Designing a minibinder against a Bacteroidota S4 domain protein

The chemical problem at this site is how to cover a greasy strip of helix bordered by charges. Nonpolar side chains need a close-fitting partner, while the acids and bases beside them need either water or a polar counterpart. The target is an RNA-binding S4 domain-containing protein from Bacteroidota, and the binder is a helical miniprotein of 72 residues. All structures and binding effects here are inferred by computation, and none has been observed experimentally.

Target sequence: MRIDKYLWCVRLFKTRSLASNEVKNERVLIDDEPVKASRELKPGDEFTVKYHGYSRSFKVLDIPKSRVGAKLVPDLLEETTPADEIDKQEFLRMARSLQRDRGTGRPTKRERRDLDRLRGES

Starting binder: SDPKLKKLLRLAQRIVESMRENISKFSVEYLEKEYREMRSVLVDIFEDNEKYKETYLQILRDHQEVIEKAAQ

In the starting model, Leu8, Leu11, Ala12 and Ile15 on the binder's first helix, with Val41 and Leu42 on its second, surround the target's Phe91. The binder's Ile45 lies further along, against the target's Ala95, Leu98 and Gln99. At the edges, the binder's Lys7, Arg14 and Glu34 form salt bridges with the target's Glu90, Asp87 and Lys88, respectively. This is our first working design, and each mutant is made from, and compared with, the best design so far.

The combined Ser1→Val, Leu42→Phe, Asp44→Val and Ile45→Asn change is predicted to hurt binding badly. The mutant has no reliable placement on the target, so we can reason only from the old contacts. Valine cannot make Asp44's side-chain hydrogen bond to the target's Gln99, asparagine puts an amide where Ile45 offered hydrocarbon, and phenylalanine may crowd the target's Phe91. Any of these could contribute.

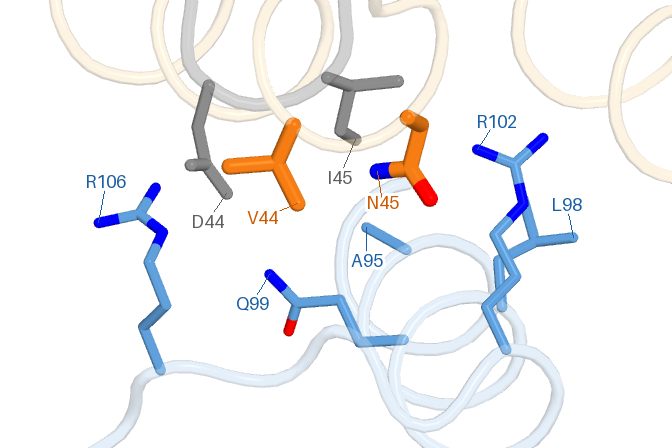
Ile45→Asn and Asp44→Val near the target's Ala95, Leu98, Gln99 and Arg102, with old side chains gray, new ones orange and target residues blue. In every panel, a dashed line is a polar contact in that particular model; a bond that most other predictions lack is treated as absent in the text.

The Asp44→Gly and Asp48→Asn mutations largely spare predicted affinity. Glycine gives up hydrogen bonds to the target's Gln99 and Arg102 and only grazes its Thr104, while position 48 has no lasting contact either way. The binder's Val43 now meets the target's Pro107, and the binder's Lys53 pairs with the target's Asp114, which may compensate. With no net gain, the working design stays.

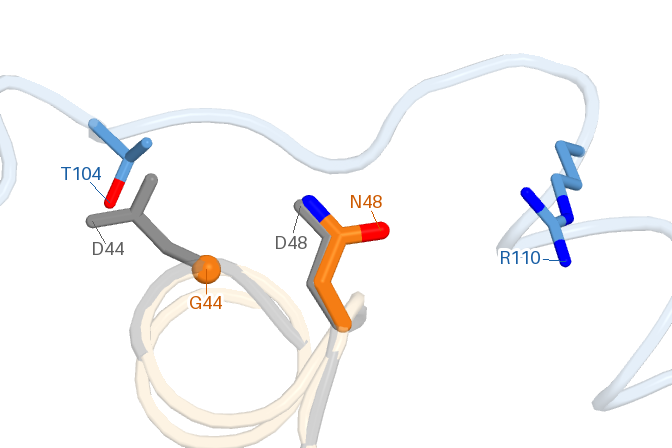
Asp44→Gly and Asp48→Asn near the target's Thr104 and Arg110, with the old binder laid onto the new pose.

According to the structural model, Lys7→Arg, Arg14→Val, Lys25→Phe and Asp44→Gly together decrease binding sharply. No trustworthy pose emerges. Since Gly44 was tolerated in the previous mutant, suspicion falls on the others or the combination. Valine cannot keep Arg14's salt bridge to the target's Asp87, and phenylalanine replaces a loop charge with a greasy ring, but the effects cannot be separated.

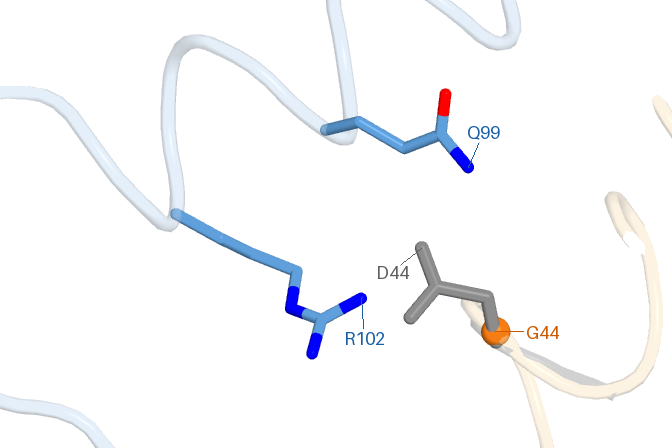
Asp44→Gly near the target's Gln99 and Arg102, with the mutant laid onto the earlier design's pose.

Changing Phe26→His, Glu37→Met, Val41→Ile and His63→Phe is predicted to help binding. On the binder's second helix, Glu37 only brushed the target's His52, Gly53 and Leu92, whereas the flexible, nonpolar methionine settles against the last two. Ile41 keeps the contact with the target's Phe91 and brings an extra carbon to it. Neither His26 nor Phe63 engages the target steadily. Fuller packing is a plausible explanation, though the credit belongs to the set, and all four enter the working design.

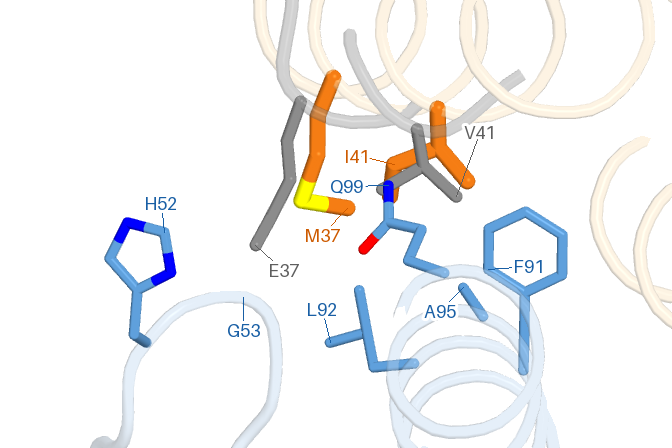
Val41→Ile and Glu37→Met with the target's His52, Gly53, Phe91, Leu92, Ala95 and Gln99.

The Ser24→Glu and Arg36→Asn mutations leave expected affinity about where it was. These binder positions, in a loop and on the second helix, make no persistent target contact before or after, which probably explains why the shift in charge matters so little. Neither is kept.

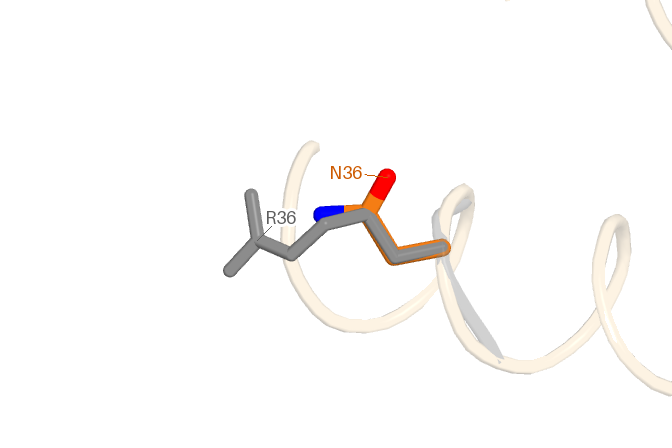
Arg36→Asn, with the old binder laid onto the new pose and no target residue near enough to draw.

In the model, Leu8→Ile, Arg14→Gln, Tyr30→Arg and Asp48→His leave binding essentially unaffected. Ile8 covers the same target residues as leucine: Phe91, Met94, Ala95 and Leu98. Gln14 loses the salt bridge to the target's Asp87. Arg30 trades a hydrogen bond to the target's Lys88 for a salt bridge to its Glu85, although it stays near the lysine's like charge. His48 is marginal, and the binder's Met37 slips off the target's Leu92. Gains and losses may cancel, and the working design is unchanged.

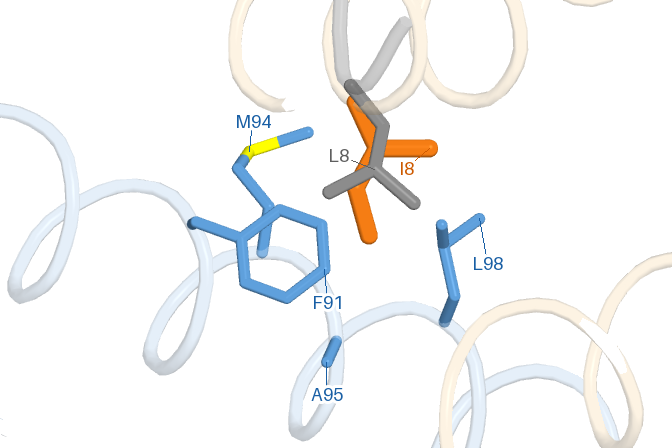
Leu8→Ile with the target's Phe91, Met94, Ala95 and Leu98.

The Lys7→Arg and Met37→Ala change is computed to be neutral for binding. Arginine does what lysine did, pairing with the target's Glu90 and lying against its Met94. Alanine is too short to reach the target's Gly53 and Leu92, so methionine's packing there may matter less than it first appeared, unless Arg7 offsets the loss. The working design retains Lys7 and Met37.

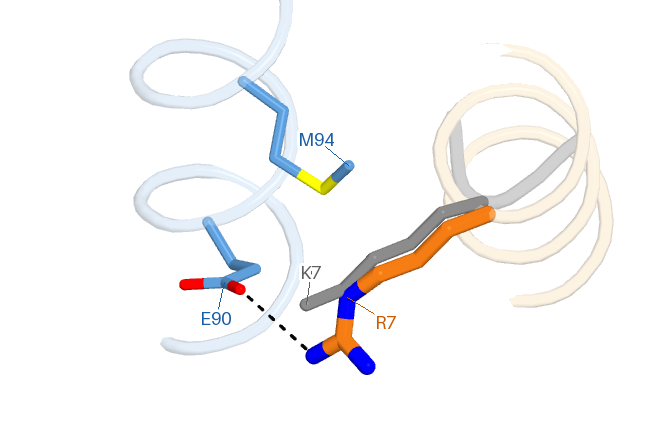
Lys7→Arg with the target's Glu90 and Met94.

The Met19→Ala and Tyr30→Phe mutations boost predicted affinity. Position 19, on the binder's first helix, has no sustained target contact with either residue. Removing the tyrosine hydroxyl costs a hydrogen bond to the target's Lys88, which Phe30 now only skims, while the binder's Met37 gains contact with the target's His52. These contacts do not readily explain the gain, which could reflect how the binder's helices settle together. Both mutations are carried forward.

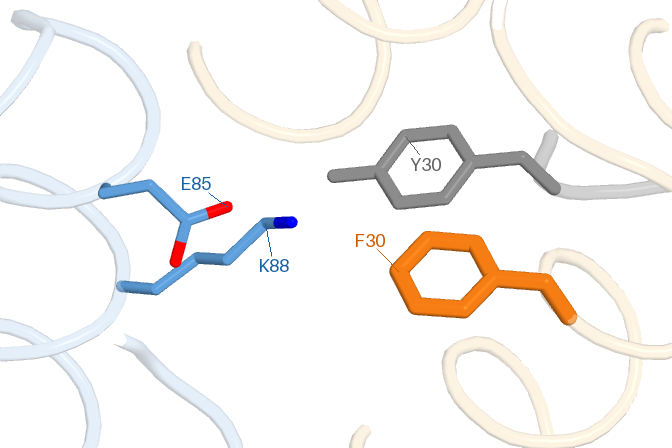
Tyr30→Phe near the target's Glu85 and Lys88.

The model has Leu11→Gly and Ile45→Leu greatly decreasing binding. Leu11 spanned the target's Asp87, Glu90 and Phe91, but glycine scarcely reaches the ring and is also a poor helix former. Leu45 keeps the target's Leu98 and Gln99 while losing its Ala95, and the binder's Lys7 loses its salt bridge. The hole at position 11 seems the likelier cause, though it is not tested alone.

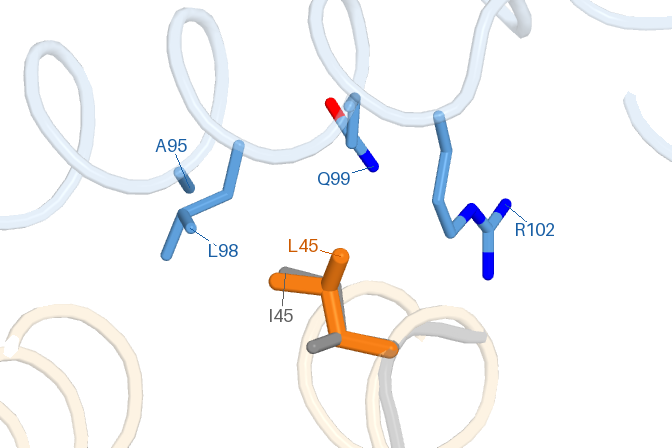
Ile45→Leu near the target's Ala95, Leu98, Gln99 and Arg102, with the old binder laid onto the new pose.

The Glu34→Leu and Leu42→Ala change is expected to hurt binding severely. Leu34 still rests on the target's Lys88 but cannot pair with its charge, and Ala42 no longer reaches the target's Phe91. The binder shifts, bringing its Met38 onto that ring and breaking its Asp44 hydrogen bond to the target's Gln99. The new contacts apparently fail to replace the old.

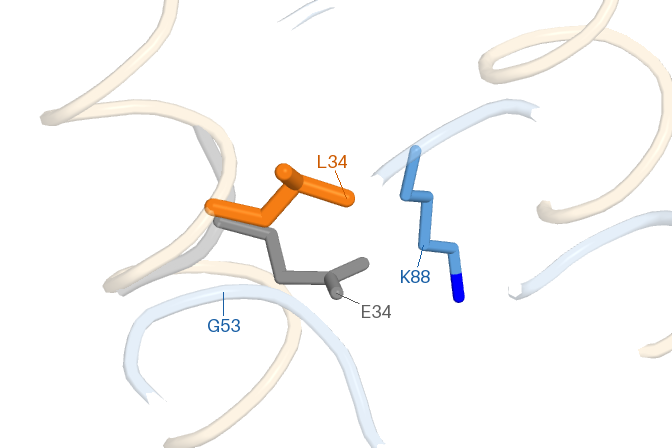
Glu34→Leu near the target's Gly53 and Lys88, with the old binder laid onto the new pose.

The Ala12→Ser and Glu47→Lys mutations have little effect on modelled affinity. Serine loosens the contact with the target's Phe91, and the charge reversal in the binder's loop turns a salt bridge with the target's Arg102 into a meeting of like charges. Both look unfavorable, but a new hydrogen bond from the binder's Ser18 to the target's Asp84 may compensate. Neither is adopted.

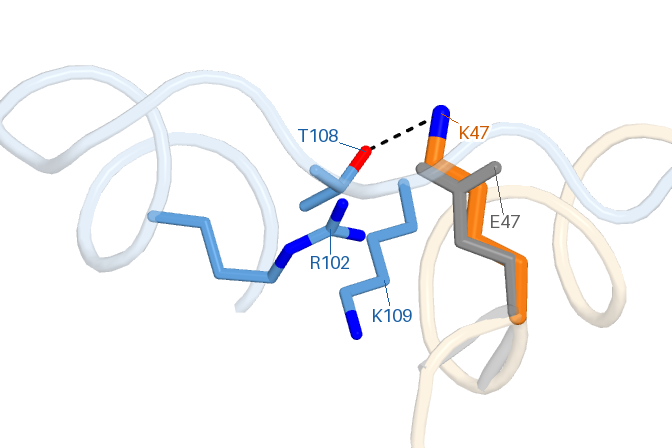
Glu47→Lys near the target's Arg102, Thr108 and Lys109, with the old binder laid onto the new pose.

According to the model, Arg14→Glu and Ile45→Thr decrease binding substantially. Glu14 sets an acid beside the target's Asp87 where there was a salt bridge. The smaller, more polar Thr45 gives up the packing against the target's Ala95, Leu98 and Gln99, and the binder's Lys7 and Met37 lose contacts too. Since glutamine was tolerated at 14, repulsion and lost packing are better suspects than the missing Arg14 bridge alone.

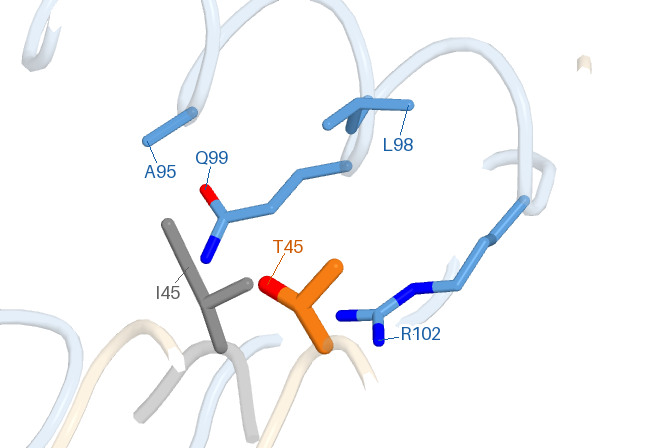
Ile45→Thr with the target's Ala95, Leu98, Gln99 and Arg102.

The Ser18→Glu and Glu47→Asp change is predicted to hurt binding. Glu18, on the binder's first helix, presses against the target's Asp84, which serine hardly touched, and the shorter Asp47 loses the salt bridge to the target's Arg102. Lysine at 47 also lost that bridge without an overall penalty, so I suspect the crowding of acids at position 18.

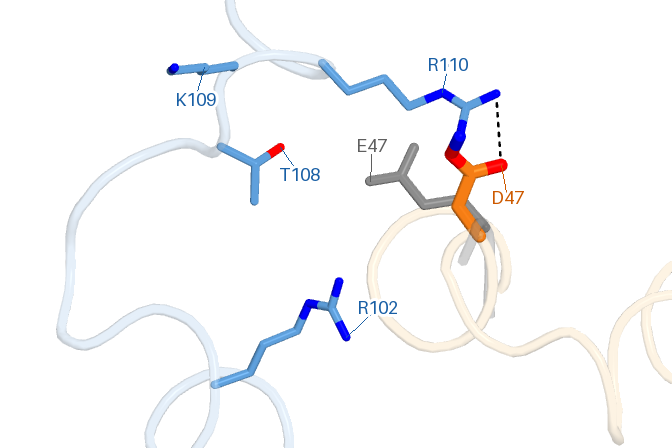
Glu47→Asp near the target's Arg102, Thr108, Lys109 and Arg110.

The Leu42→Tyr and Asp48→Glu mutations strongly compromise predicted affinity. Tyr42 abandons the target's Phe91 for its Leu115 and a hydrogen bond to its Asp114, while the binder's Leu5 and Leu8 lose the target's Leu98. Position 48 remains peripheral, as it was with asparagine and histidine, so a ring too bulky for leucine's place is the likelier explanation.

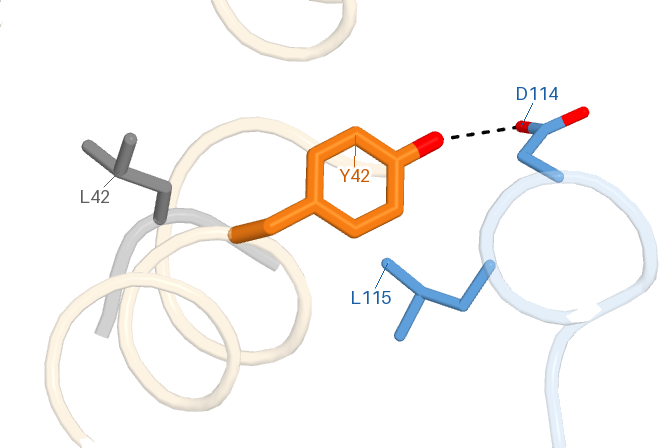
Leu42→Tyr with the target's Asp114 and Leu115, the old binder laid onto the new pose.

The structural model has Leu8→Val and Leu11→Glu decreasing binding by a wide margin. Val8 keeps leucine's partners despite its smaller size. Glu11 still lies on the target's Glu90 and Phe91, but brings a negative charge close to its Asp87, and the pose shifts. Placing a carboxylate between acids and an aromatic ring is probably the larger cost.

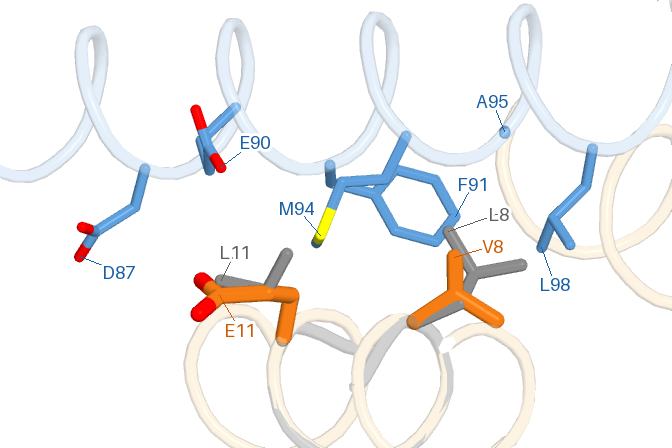
Leu8→Val and Leu11→Glu near the target's Asp87, Glu90, Phe91 and Met94, with the old binder laid onto the new pose.

The combined Leu11→Tyr, Ile15→Asp, Glu34→Arg and Ile45→Val change is computed to hurt binding heavily. Tyr11 still covers the target's Phe91, but Asp15 loses that ring and sits loosely by its Asp84, Asp87 and Lys88. Val45 no longer packs against the target's Ala95 or Gln99. The binder moves, and its Arg34 swaps a salt bridge with the target's Lys88 for one with Asp84. New polar contacts evidently do not make up for the disrupted packing, though no single mutation can be blamed.

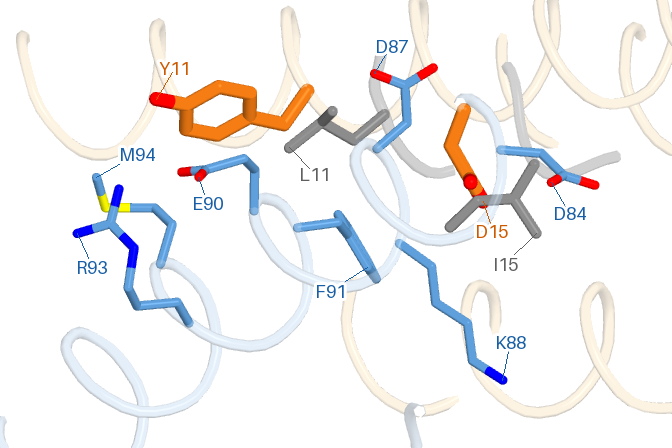
Leu11→Tyr and Ile15→Asp near the target's Asp84, Asp87, Lys88, Glu90, Phe91 and Met94.

The best design overall carries Met19→Ala, Phe26→His, Tyr30→Phe, Glu37→Met, Val41→Ile and His63→Phe. It has a confidently modelled interface and is predicted to bind far better than the start.

Final binder: SDPKLKKLLRLAQRIVESARENISKHSVEFLEKEYRMMRSILVDIFEDNEKYKETYLQILRDFQEVIEKAAQ

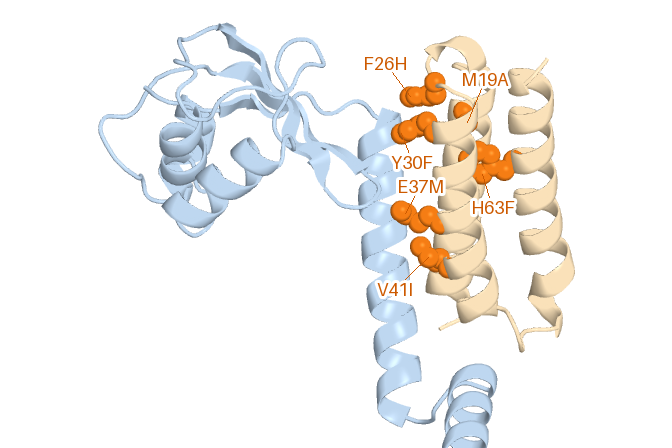
The whole final complex, with the target pale blue, the binder pale orange and side chains that differ from the start as orange spheres.

The predictions favor a snug aliphatic surface around the target's Phe91, supplied by the binder's Leu8, Leu11, Ile15, Ile41 and Leu42, with small Ala12 alongside and Ile45 reaching toward the target's Ala95 and Leu98. Position 8 accepts isoleucine, but every mutant altering 11, 15, 42 or 45 fares much worse, always in company with other mutations. At the margin, the better models have Met37 toward the target's His52 and Gly53, although alanine is tolerated, and include Ala19, His26, Phe30 and Phe63 for reasons the contacts leave unclear.

Around this core, the predictions favor complementary charges: lysine or arginine at binder position 7 for the target's Glu90, arginine or a neutral glutamine at 14 for its Asp87, and glutamate at 34 for its Lys88. The binder's polar contacts at 44 and 47 appear more negotiable. What the models disfavor is opening holes in the core, adding bulky rings or polar groups to it, and placing acids beside the target's Asp84, Asp87 and Glu90.